# Designing a minibinder for a DUF3310 domain-containing protein

The target is a DUF3310 domain-containing protein from Hyphomicrobiales.

Target sequence: MTHRHIDPKGWTLAKIDDVIGYGGLPAWLELRDAVRSDPNLLPKIRRIASHGTKHGEDIDAYRFWLNIADHLEGEHKAKAAPVGE

Starting binder sequence: SASAKRIKQIAEELEFLPELLDILKSSKRSSKSVINIFKKAVKEFKKFARFIRKNGASKEEKKALKEYLGFDSIDEFLDYLDDLEDELDELENQ

A model of the two together, with the target as the first chain:
Amino acid sequence: MTHRHIDPKGWTLAKIDDVIGYGGLPAWLELRDAVRSDPNLLPKIRRIASHGTKHGEDIDAYRFWLNIADHLEGEHKAKAAPVGE
Amino acid sequence: SASAKRIKQIAEELEFLPELLDILKSSKRSSKSVINIFKKAVKEFKKFARFIRKNGASKEEKKALKEYLGFDSIDEFLDYLDDLEDELDELENQ
């Protein structure tokens, strides 16, 4: 399965943009849960959020999702590699 | 029931919200639009909780409150939501 993290009916860049820039807490929760199930969504989220901090109507939401993405990446790494530090 | 299922959904959102608040506080940057997203959600939770209180919580609703949110009563849940809204107001006004 070479494209498991690419779901044609799932999380497109446009859908992620709608959730981050125009969604509420329930939509944000759905995206978080999707990342926990498929961390390969993180590059798409970072791409959308980085663009939105420059061009979005709600720059704060996009900037905040960069922070959320960092948090979720940290969770994933901690789960995959037990703490040595 | 539909109300018990809604309580479970609210519990999932309220599990996420403290994580988001920690991230927001760590950034040292007040964001009114992000805080408004959180306040809007809390207002919806309060609207639902007040509806349950007005009608009297059913046995199933009381069980869901305890099981998913850890509250012994709808009044305790409303008190928690009021405190959360106060915290959000403080963050907005920093």
């Amino acid at each position: 399965m070479t494209h498991r993290h690419i779901d044609p009916k799932g999380w497109t860049l446009a859908k992620i943009d709608d959730v981050i820039g125009y969604g509420g807490l329930p939509a944000w929760l759905e995206l978080r849960d999707a990342v926990r199930s498929d961390p390969n969504l993180l590059p798409k989220i970072r791409r959308i959020a980085s663009h939105g901090t420059k061009h979005g109507e709600d720059i704060d939401a996009y900037r905040f999702w960069l922070n959320i993405a960092d948090h979720l990446e940290g969770e994933h790494k901690a789960k995959a590699a037990p703490v040595g530090e | 029931s539909a109300s018990a299922k809604r309580i479970k959904q609210i519990a999932e959102e309220l599990e996420f919200l403290p994580e988001l608040l920690d991230i927001l506080k760590s950034s040292k940057r007040s964001s009114k639009s992000v805080i408004n997203i959180f306040k809007k959600a809390v207002k919806e939770f309060k609207k639902f909780a007040r509806f349950i209180r007005k009608n009297g919580a059913s046995k199933e609703e009381k069980k869901a409150l305890k099981e998913y949110l850890g509250f012994d009563s709808i009044d305790e849940f409303l008190d928690y939501l009021d405190d959360l809204e106060d915290e959000l107001d403080e963050l907005e006004n920093q």

Every structure and every verdict on binding here comes from computation rather than measurement.

## The contact faces of the binder's first two helices

Problem: Is F16L with L20F, in helix 1 of the starting binder, bad news for predicted binding?

Solution: Yes, predicted binding suffers greatly, and the start remains the running best. Binder Phe16 lies against target Leu25, Trp28, Leu29 and Arg32, whereas leucine keeps only the last two. Phenylalanine at 20 retains leucine's contacts with target Phe64 and Ile68 and adds Trp28 and Arg32. Moving the ring may spoil the fit, though neither replacement is isolated.

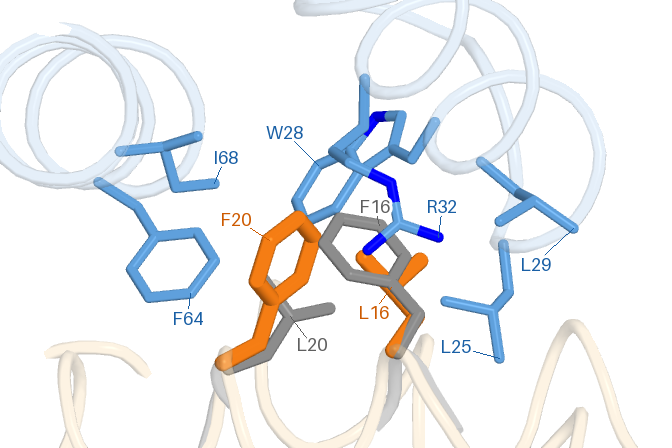
F16L and L20F near target Trp28, Arg32 and Phe64, with old side chains gray, new ones orange and target residues blue. The close-ups each come from a single predicted structure, whose polar contacts are dashed; the text follows the consensus of the predictions, so the two can differ.

Problem: Should V34M, in helix 2, be considered a downgrade from the running best?

Solution: Yes, a large predicted downgrade. Methionine keeps valine's contacts with target Trp28, Asp60 and Phe64 and adds Ala61. However, binder Ile37 loses target Gly24 and Trp28, and binder Ser33 shifts its hydrogen bond from target Asp58 to Asp60. The longer side chain probably displaces its neighbors.

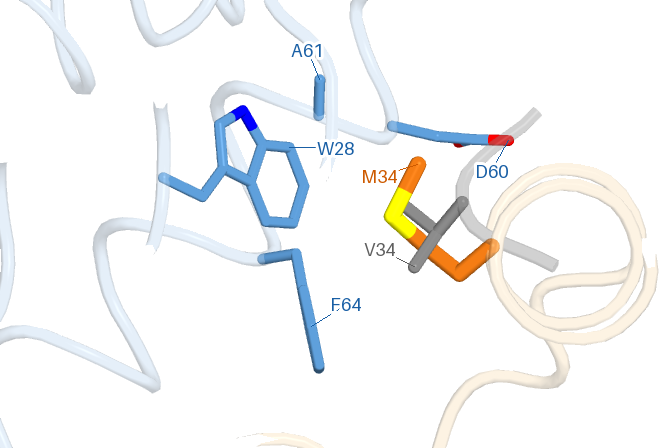
V34M beside target Trp28, Asp60, Ala61 and Phe64.

Problem: Should a design with L20A and F38V bind worse than the running best?

Solution: Yes, it is predicted to bind far worse. Binder Leu20 and Phe38, on helices 1 and 2, both rest on target Phe64, and Leu20 also meets Ile68. The variant has no reliable docking arrangement, so its contacts are unknown. Shrinking both side chains plausibly hollows out the nonpolar core.

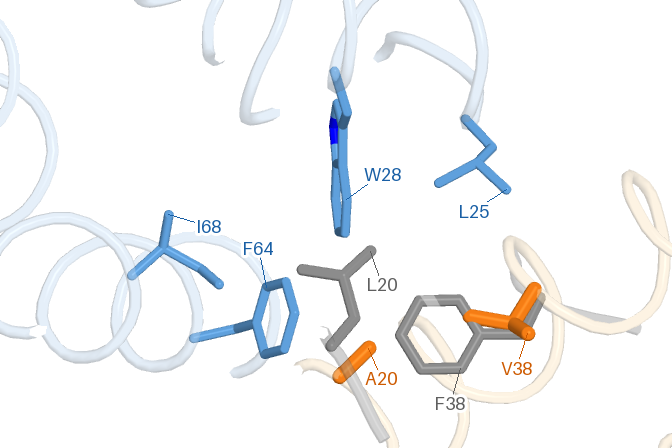
L20A and F38V near target Trp28, Phe64 and Ile68.

## The edge near target Pro26 and Leu29

Problem: Is E13Q, in helix 1, a gain-of-affinity replacement?

Solution: No, predicted affinity is essentially unchanged, and Glu13 stays. Glutamate and glutamine both lie against target Leu25 and Pro26, suggesting that their similar shape matters more here than charge.

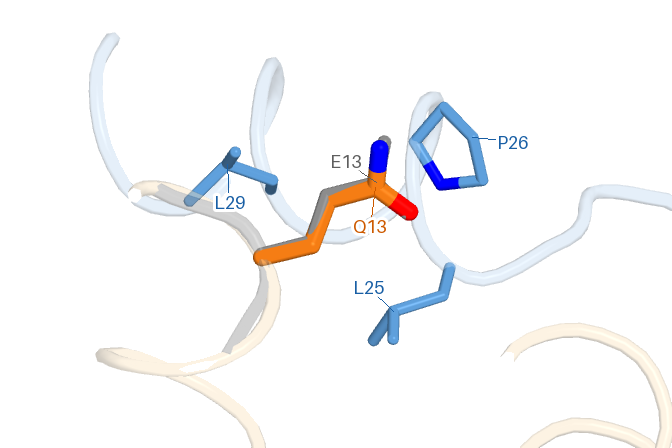
E13Q beside target Leu25, Pro26 and Leu29.

Problem: Is E12K, in helix 1, bad news for binding?

Solution: No, good news: predicted binding rises, and this design becomes the running best. Both glutamate and lysine only graze target Leu29, so the contacts do not explain the gain. A longer-range effect of reversing the charge is possible.

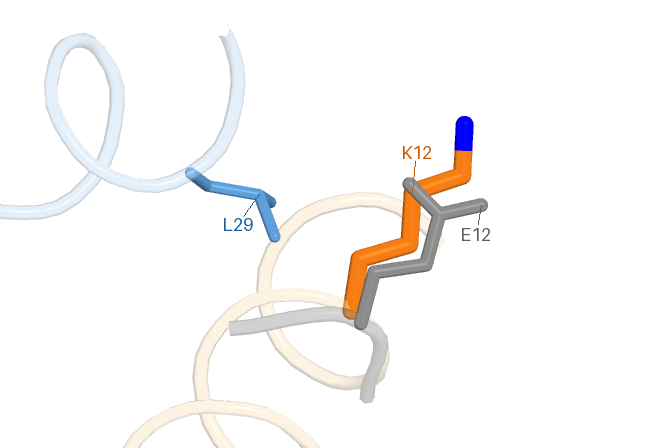
E12K beside target Leu29.

Problem: Does E13P count as a downgrade from the running best?

Solution: Yes, the predicted downgrade is large. Proline trades glutamate's contacts with target Leu25 and Pro26 for Leu29. Binder Lys12 gains a salt bridge to target Asp33, while binder Glu15 loses one to target Arg32. Proline cannot donate a backbone hydrogen bond and probably distorts helix 1.

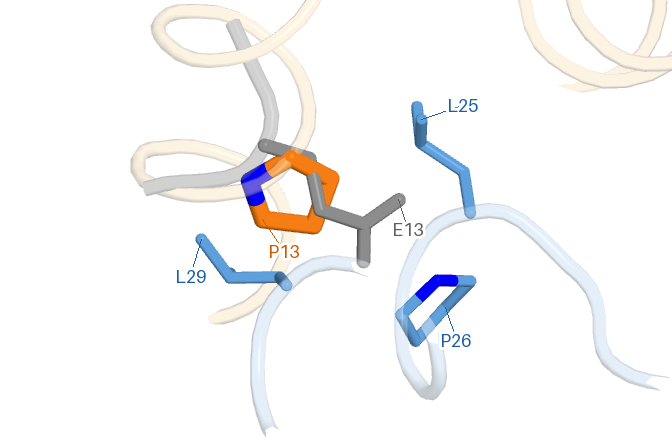
E13P near target Leu25, Pro26 and Leu29.

## The binder's loop and its flanks

Problem: Is a design with L24Y, late in helix 1, and R29M, in the following loop, expected to bind worse than the running best?

Solution: No, it should bind better by prediction, and both replacements join E12K in the running best. Tyrosine keeps leucine's contact with target Phe64. Binder Arg29 only brushes the like-charged target Arg63, whereas methionine settles against Phe64. Binder Ser27 and Ser31 also gain hydrogen bonds to target Asn67 and Asp60, respectively. Better cover for Phe64 and less repulsion may both help, but the credit cannot be divided.

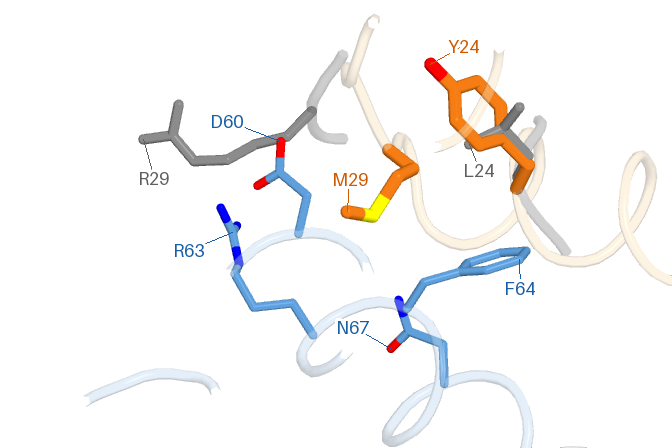
R29M and L24Y near target Asp60, Arg63, Phe64 and Asn67.

Problem: Does S31R in the loop, with F38L in helix 2, give a gain of affinity?

Solution: No, the pair reduces predicted affinity. Arginine exchanges serine's hydrogen bond to target Asp60 for a salt bridge, but also approaches the positive target Arg63. Leucine at 38 gives up phenylalanine's contact with target Phe64 and scarcely reaches Leu25. Repulsion, lost packing or both could outweigh the new bridge.

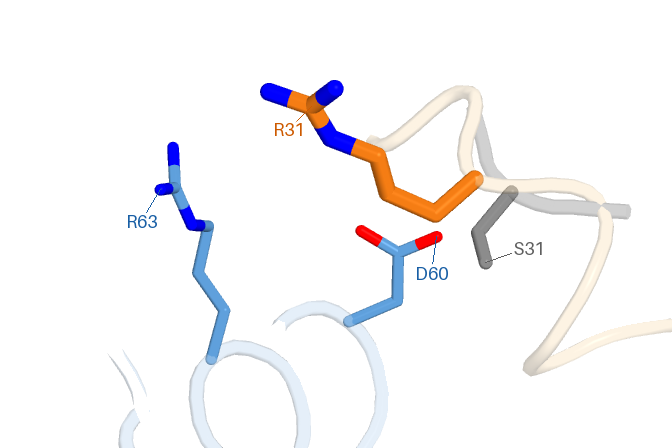
S31R beside target Asp60 and Arg63.

Problem: Is I37V, in helix 2, bad news for binding?

Solution: No, the prediction is neutral, and Ile37 stays. Valine meets target Gly24 and Trp28 just as isoleucine does, so the extra carbon seems dispensable.

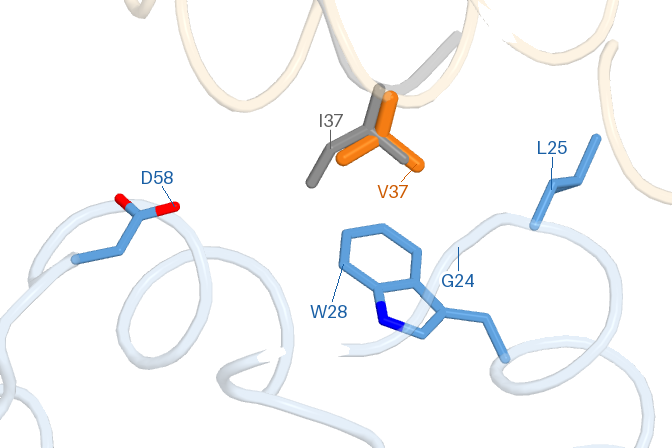
I37V near target Gly24, Leu25 and Trp28.

## The surface around target Trp28, Phe64 and His71

Problem: Should E19D with L20A, both in helix 1, be considered a downgrade?

Solution: Yes, a predicted downgrade. Binder Glu19 forms salt bridges with target Arg32 and Arg36 and a hydrogen bond with His71, despite sitting near the like-charged Glu75. The shorter aspartate keeps only the Arg32 bridge. Alanine at 20 loses target Ile68 and hardly touches Phe64. Binder Phe38 picks up target Leu25 and Trp28, but this apparently cannot offset the lost reach.

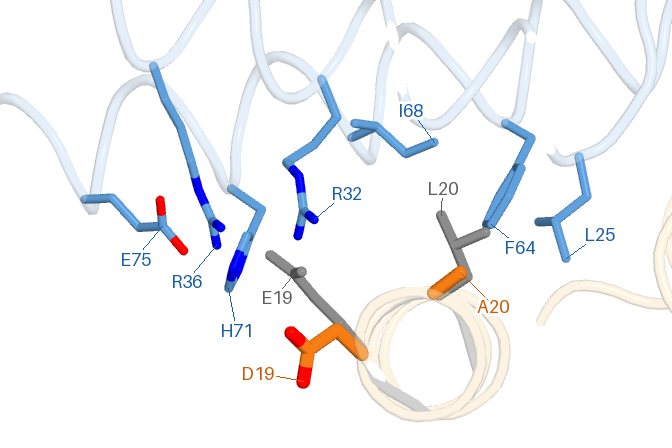
E19D and L20A near target Arg32, Arg36, Phe64, Ile68 and His71.

Problem: Should a design with I23Y in helix 1 and V34T in helix 2 bind worse than the running best?

Solution: Yes, far worse according to the prediction. Binder Ile23 nestles among target Phe64, Asn67, Ile68 and His71, while binder Val34 meets target Asp60 and Phe64. The variant cannot be placed with confidence. Tyrosine may be too bulky, or threonine too polar, beside Phe64.

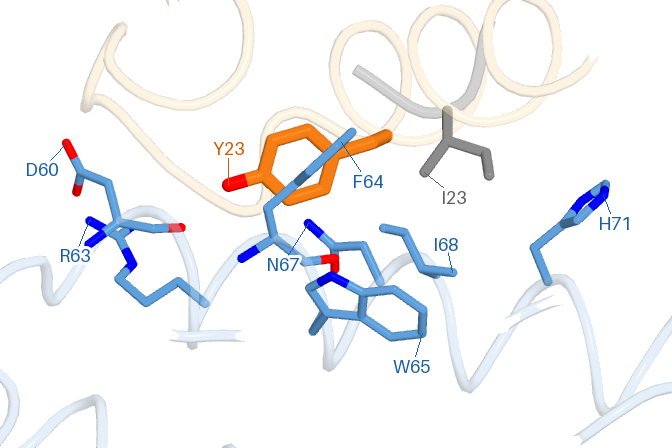
I23Y, with the variant laid onto the earlier design's pose, near target Phe64, Asn67, Ile68 and His71.

Problem: Is I37M, in helix 2, a gain-of-affinity replacement?

Solution: No, predicted affinity holds about level, and Ile37 again stays. Methionine preserves the contacts with target Gly24 and Trp28. As valine does too, this position appears to accept several nonpolar shapes.

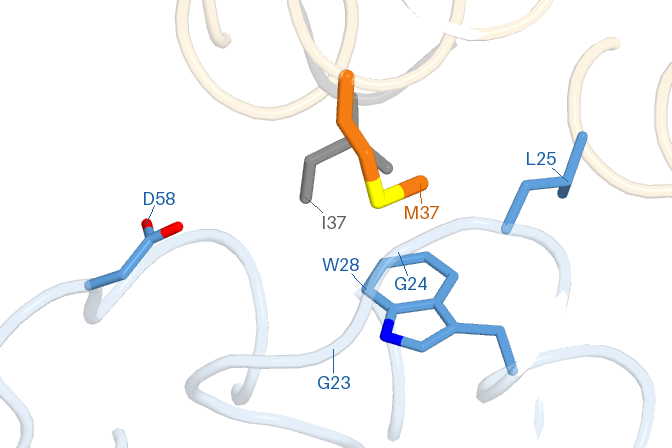
I37M near target Gly24, Leu25 and Trp28.

Problem: Is E19L with L20V, in helix 1, bad news for binding?

Solution: Yes, predicted binding falls sharply. No dependable pose emerges, so any explanation rests on chemistry. Leucine cannot reproduce binder Glu19's bonds to target Arg32, Arg36 and His71. Valine has less reach than binder Leu20 toward target Phe64 and Ile68, and it is less suited to a helix.

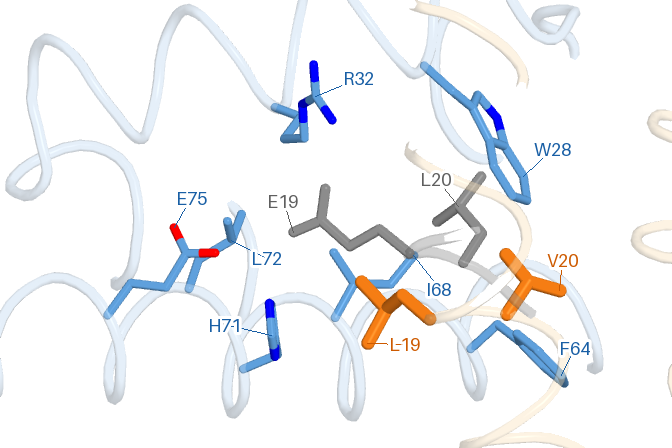
E19L and L20V near target Arg32, Phe64, Ile68 and His71.

Problem: Does L20S on its own count as a downgrade from the running best?

Solution: Yes, it is a predicted downgrade. Serine still touches target Phe64 but loses Ile68, and target Leu25 gains binder Phe38 while losing binder Glu13. This single replacement shows that Leu20 matters in the model, probably because it fills a nonpolar space that a small polar side chain cannot.

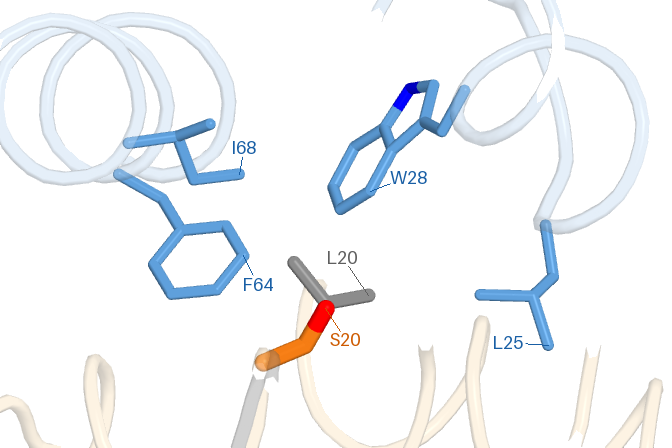
L20S near target Trp28, Phe64 and Ile68.

Problem: Is a design with L17T and L20W, both in helix 1, expected to bind worse than the running best?

Solution: Yes, predicted binding is weaker. Threonine loses binder Leu17's contact with target Leu25. Tryptophan keeps target Phe64 and Ile68 and spreads onto Leu25, Trp28, Leu29 and Arg32. Meanwhile, binder Phe16 loses target Trp28, and binder Glu13 slides from target Leu25 and Pro26 to Leu29. The large ring may crowd its neighbors, although L17T could also be responsible.

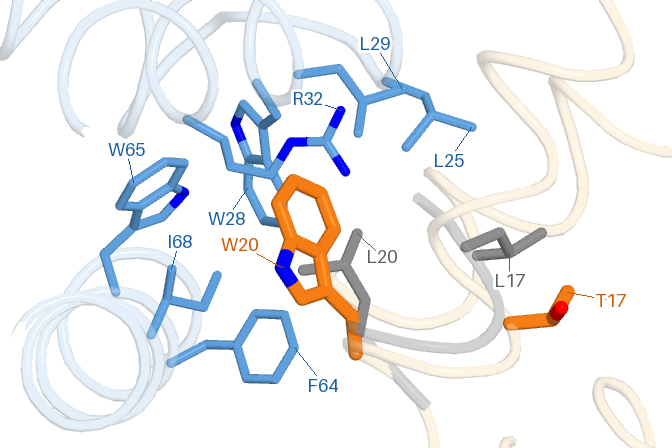
L20W and L17T near target Leu25, Trp28, Leu29, Arg32 and Phe64.

Problem: Does L20Y in helix 1, with F45Y in helix 2, give a gain of affinity?

Solution: No, the pair greatly reduces predicted affinity. Tyrosine at 20 leaves target Phe64 and Ile68 for Leu25, Trp28, Leu29 and Arg32, the patch that binder Phe16 occupies. Phe16 in turn loses Leu25 and Trp28. Position 45 only skims target Leu25 with either ring, so competition between positions 16 and 20 is the likelier cause, though it is not isolated.

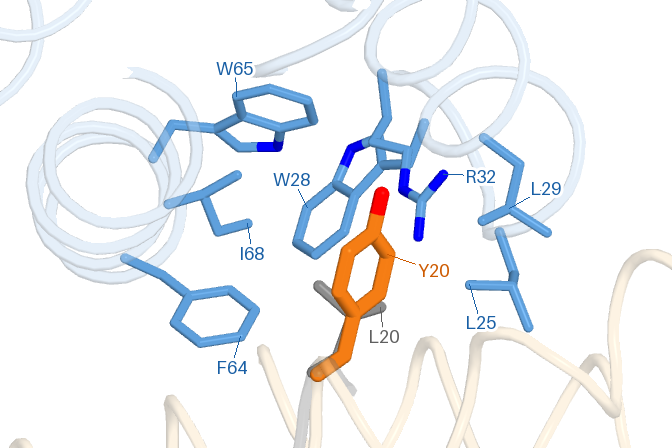
L20Y near target Leu25, Trp28, Arg32, Phe64 and Ile68.

## The rims at target Leu25 and Asn67

Problem: Is F45W, in helix 2, bad news for binding?

Solution: No, the predicted effect is neutral, and Phe45 stays. Tryptophan rests on target Leu25, which phenylalanine only grazes, but binder Glu13 loses its own contact there. The two changes may cancel.

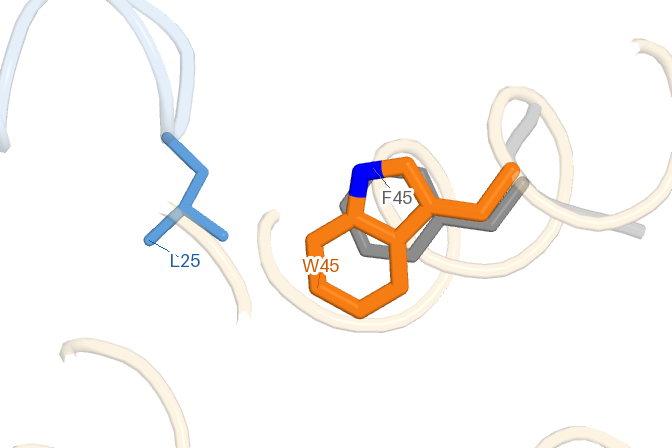
F45W beside target Leu25.

Problem: Should E13Q be considered a downgrade now that the running best carries E12K, L24Y and R29M?

Solution: No, it is predicted to be a lateral move, and Glu13 stays. Glutamine again keeps target Leu25 and Pro26, so the charge appears unimportant in this background too.

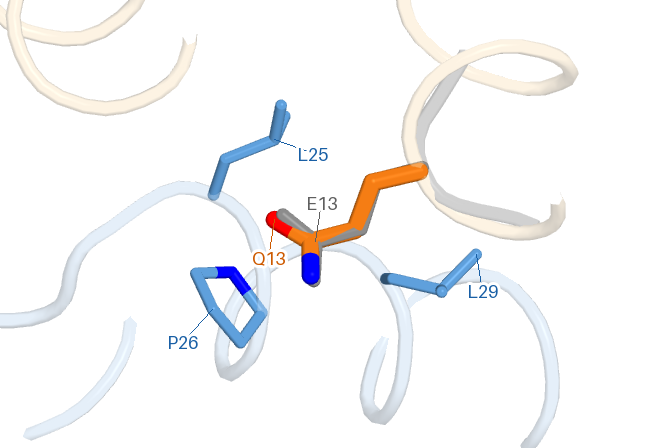
E13Q near target Leu25, Pro26 and Leu29.

Problem: Should a design with S27V, at the end of helix 1, bind worse than the running best?

Solution: No, predicted binding is about the same, and Ser27 stays. Valine remains against target Asn67 but lacks serine's hydrogen bond to it. That bond may add little, as is common where water can compete.

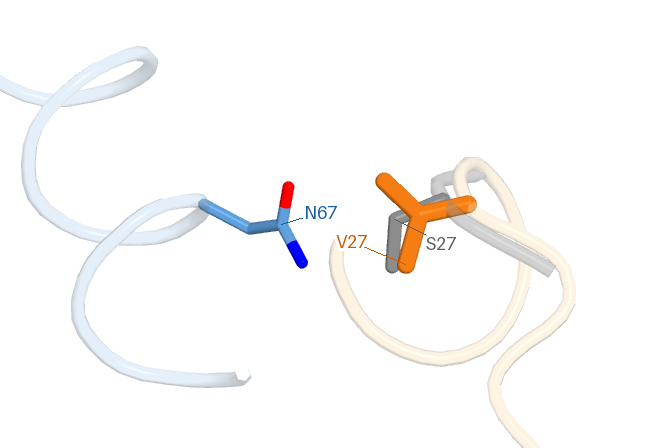
S27V beside target Asn67.

## What the target wants from a binder

The best design overall carries E12K, L24Y and R29M. It is predicted to bind far better than the start, with a confidently modelled interface.

Final binder sequence: SASAKRIKQIAKELEFLPELLDIYKSSKMSSKSVINIFKKAVKEFKKFARFIRKNGASKEEKKALKEYLGFDSIDEFLDYLDDLEDELDELENQ

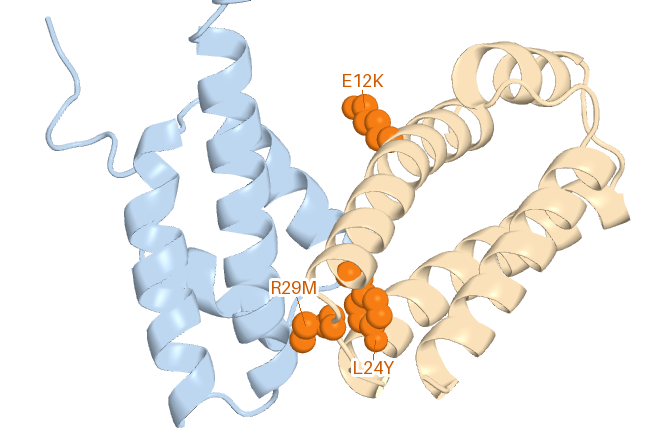
The whole final complex, with the target pale blue, the binder pale orange and side chains that differ from the start shown as orange spheres.

The predictions favor well-fitted nonpolar cover on two target patches. Binder Leu20, Ile23, Tyr24, Met29, Val34 and Phe38 surround target Phe64, with Leu20 and Ile23 also reaching Ile68. Binder Phe16, Leu17, Ile37 and Ala41 cover the patch around target Leu25 and Trp28. Position 20 appears to need a medium-sized aliphatic side chain, since every design with a smaller or aromatic one fares worse, although only serine is tested alone. Position 34 prefers compact valine to methionine. The rings at 16 and 38 and the isoleucine at 23 look worth keeping, on evidence from paired replacements.

Around this core, the predictions favor glutamate at binder position 19, long enough to reach target Arg32, Arg36 and His71, and lysine over glutamate at 12, for reasons the contacts leave open. Binder Glu15 also pairs with target Arg32, while Ser31 and Ser33 bond to target Asp60 and Asp58. There is latitude for glutamine at 13, valine at 27, valine or methionine at 37 and tryptophan at 45.

The predictions argue against proline at 13, shrinking the core side chains, adding bulk that displaces neighbors and, more tentatively, placing positive charge beside target Arg63. An extra contact is a poor guide when it comes at the expense of those already in place.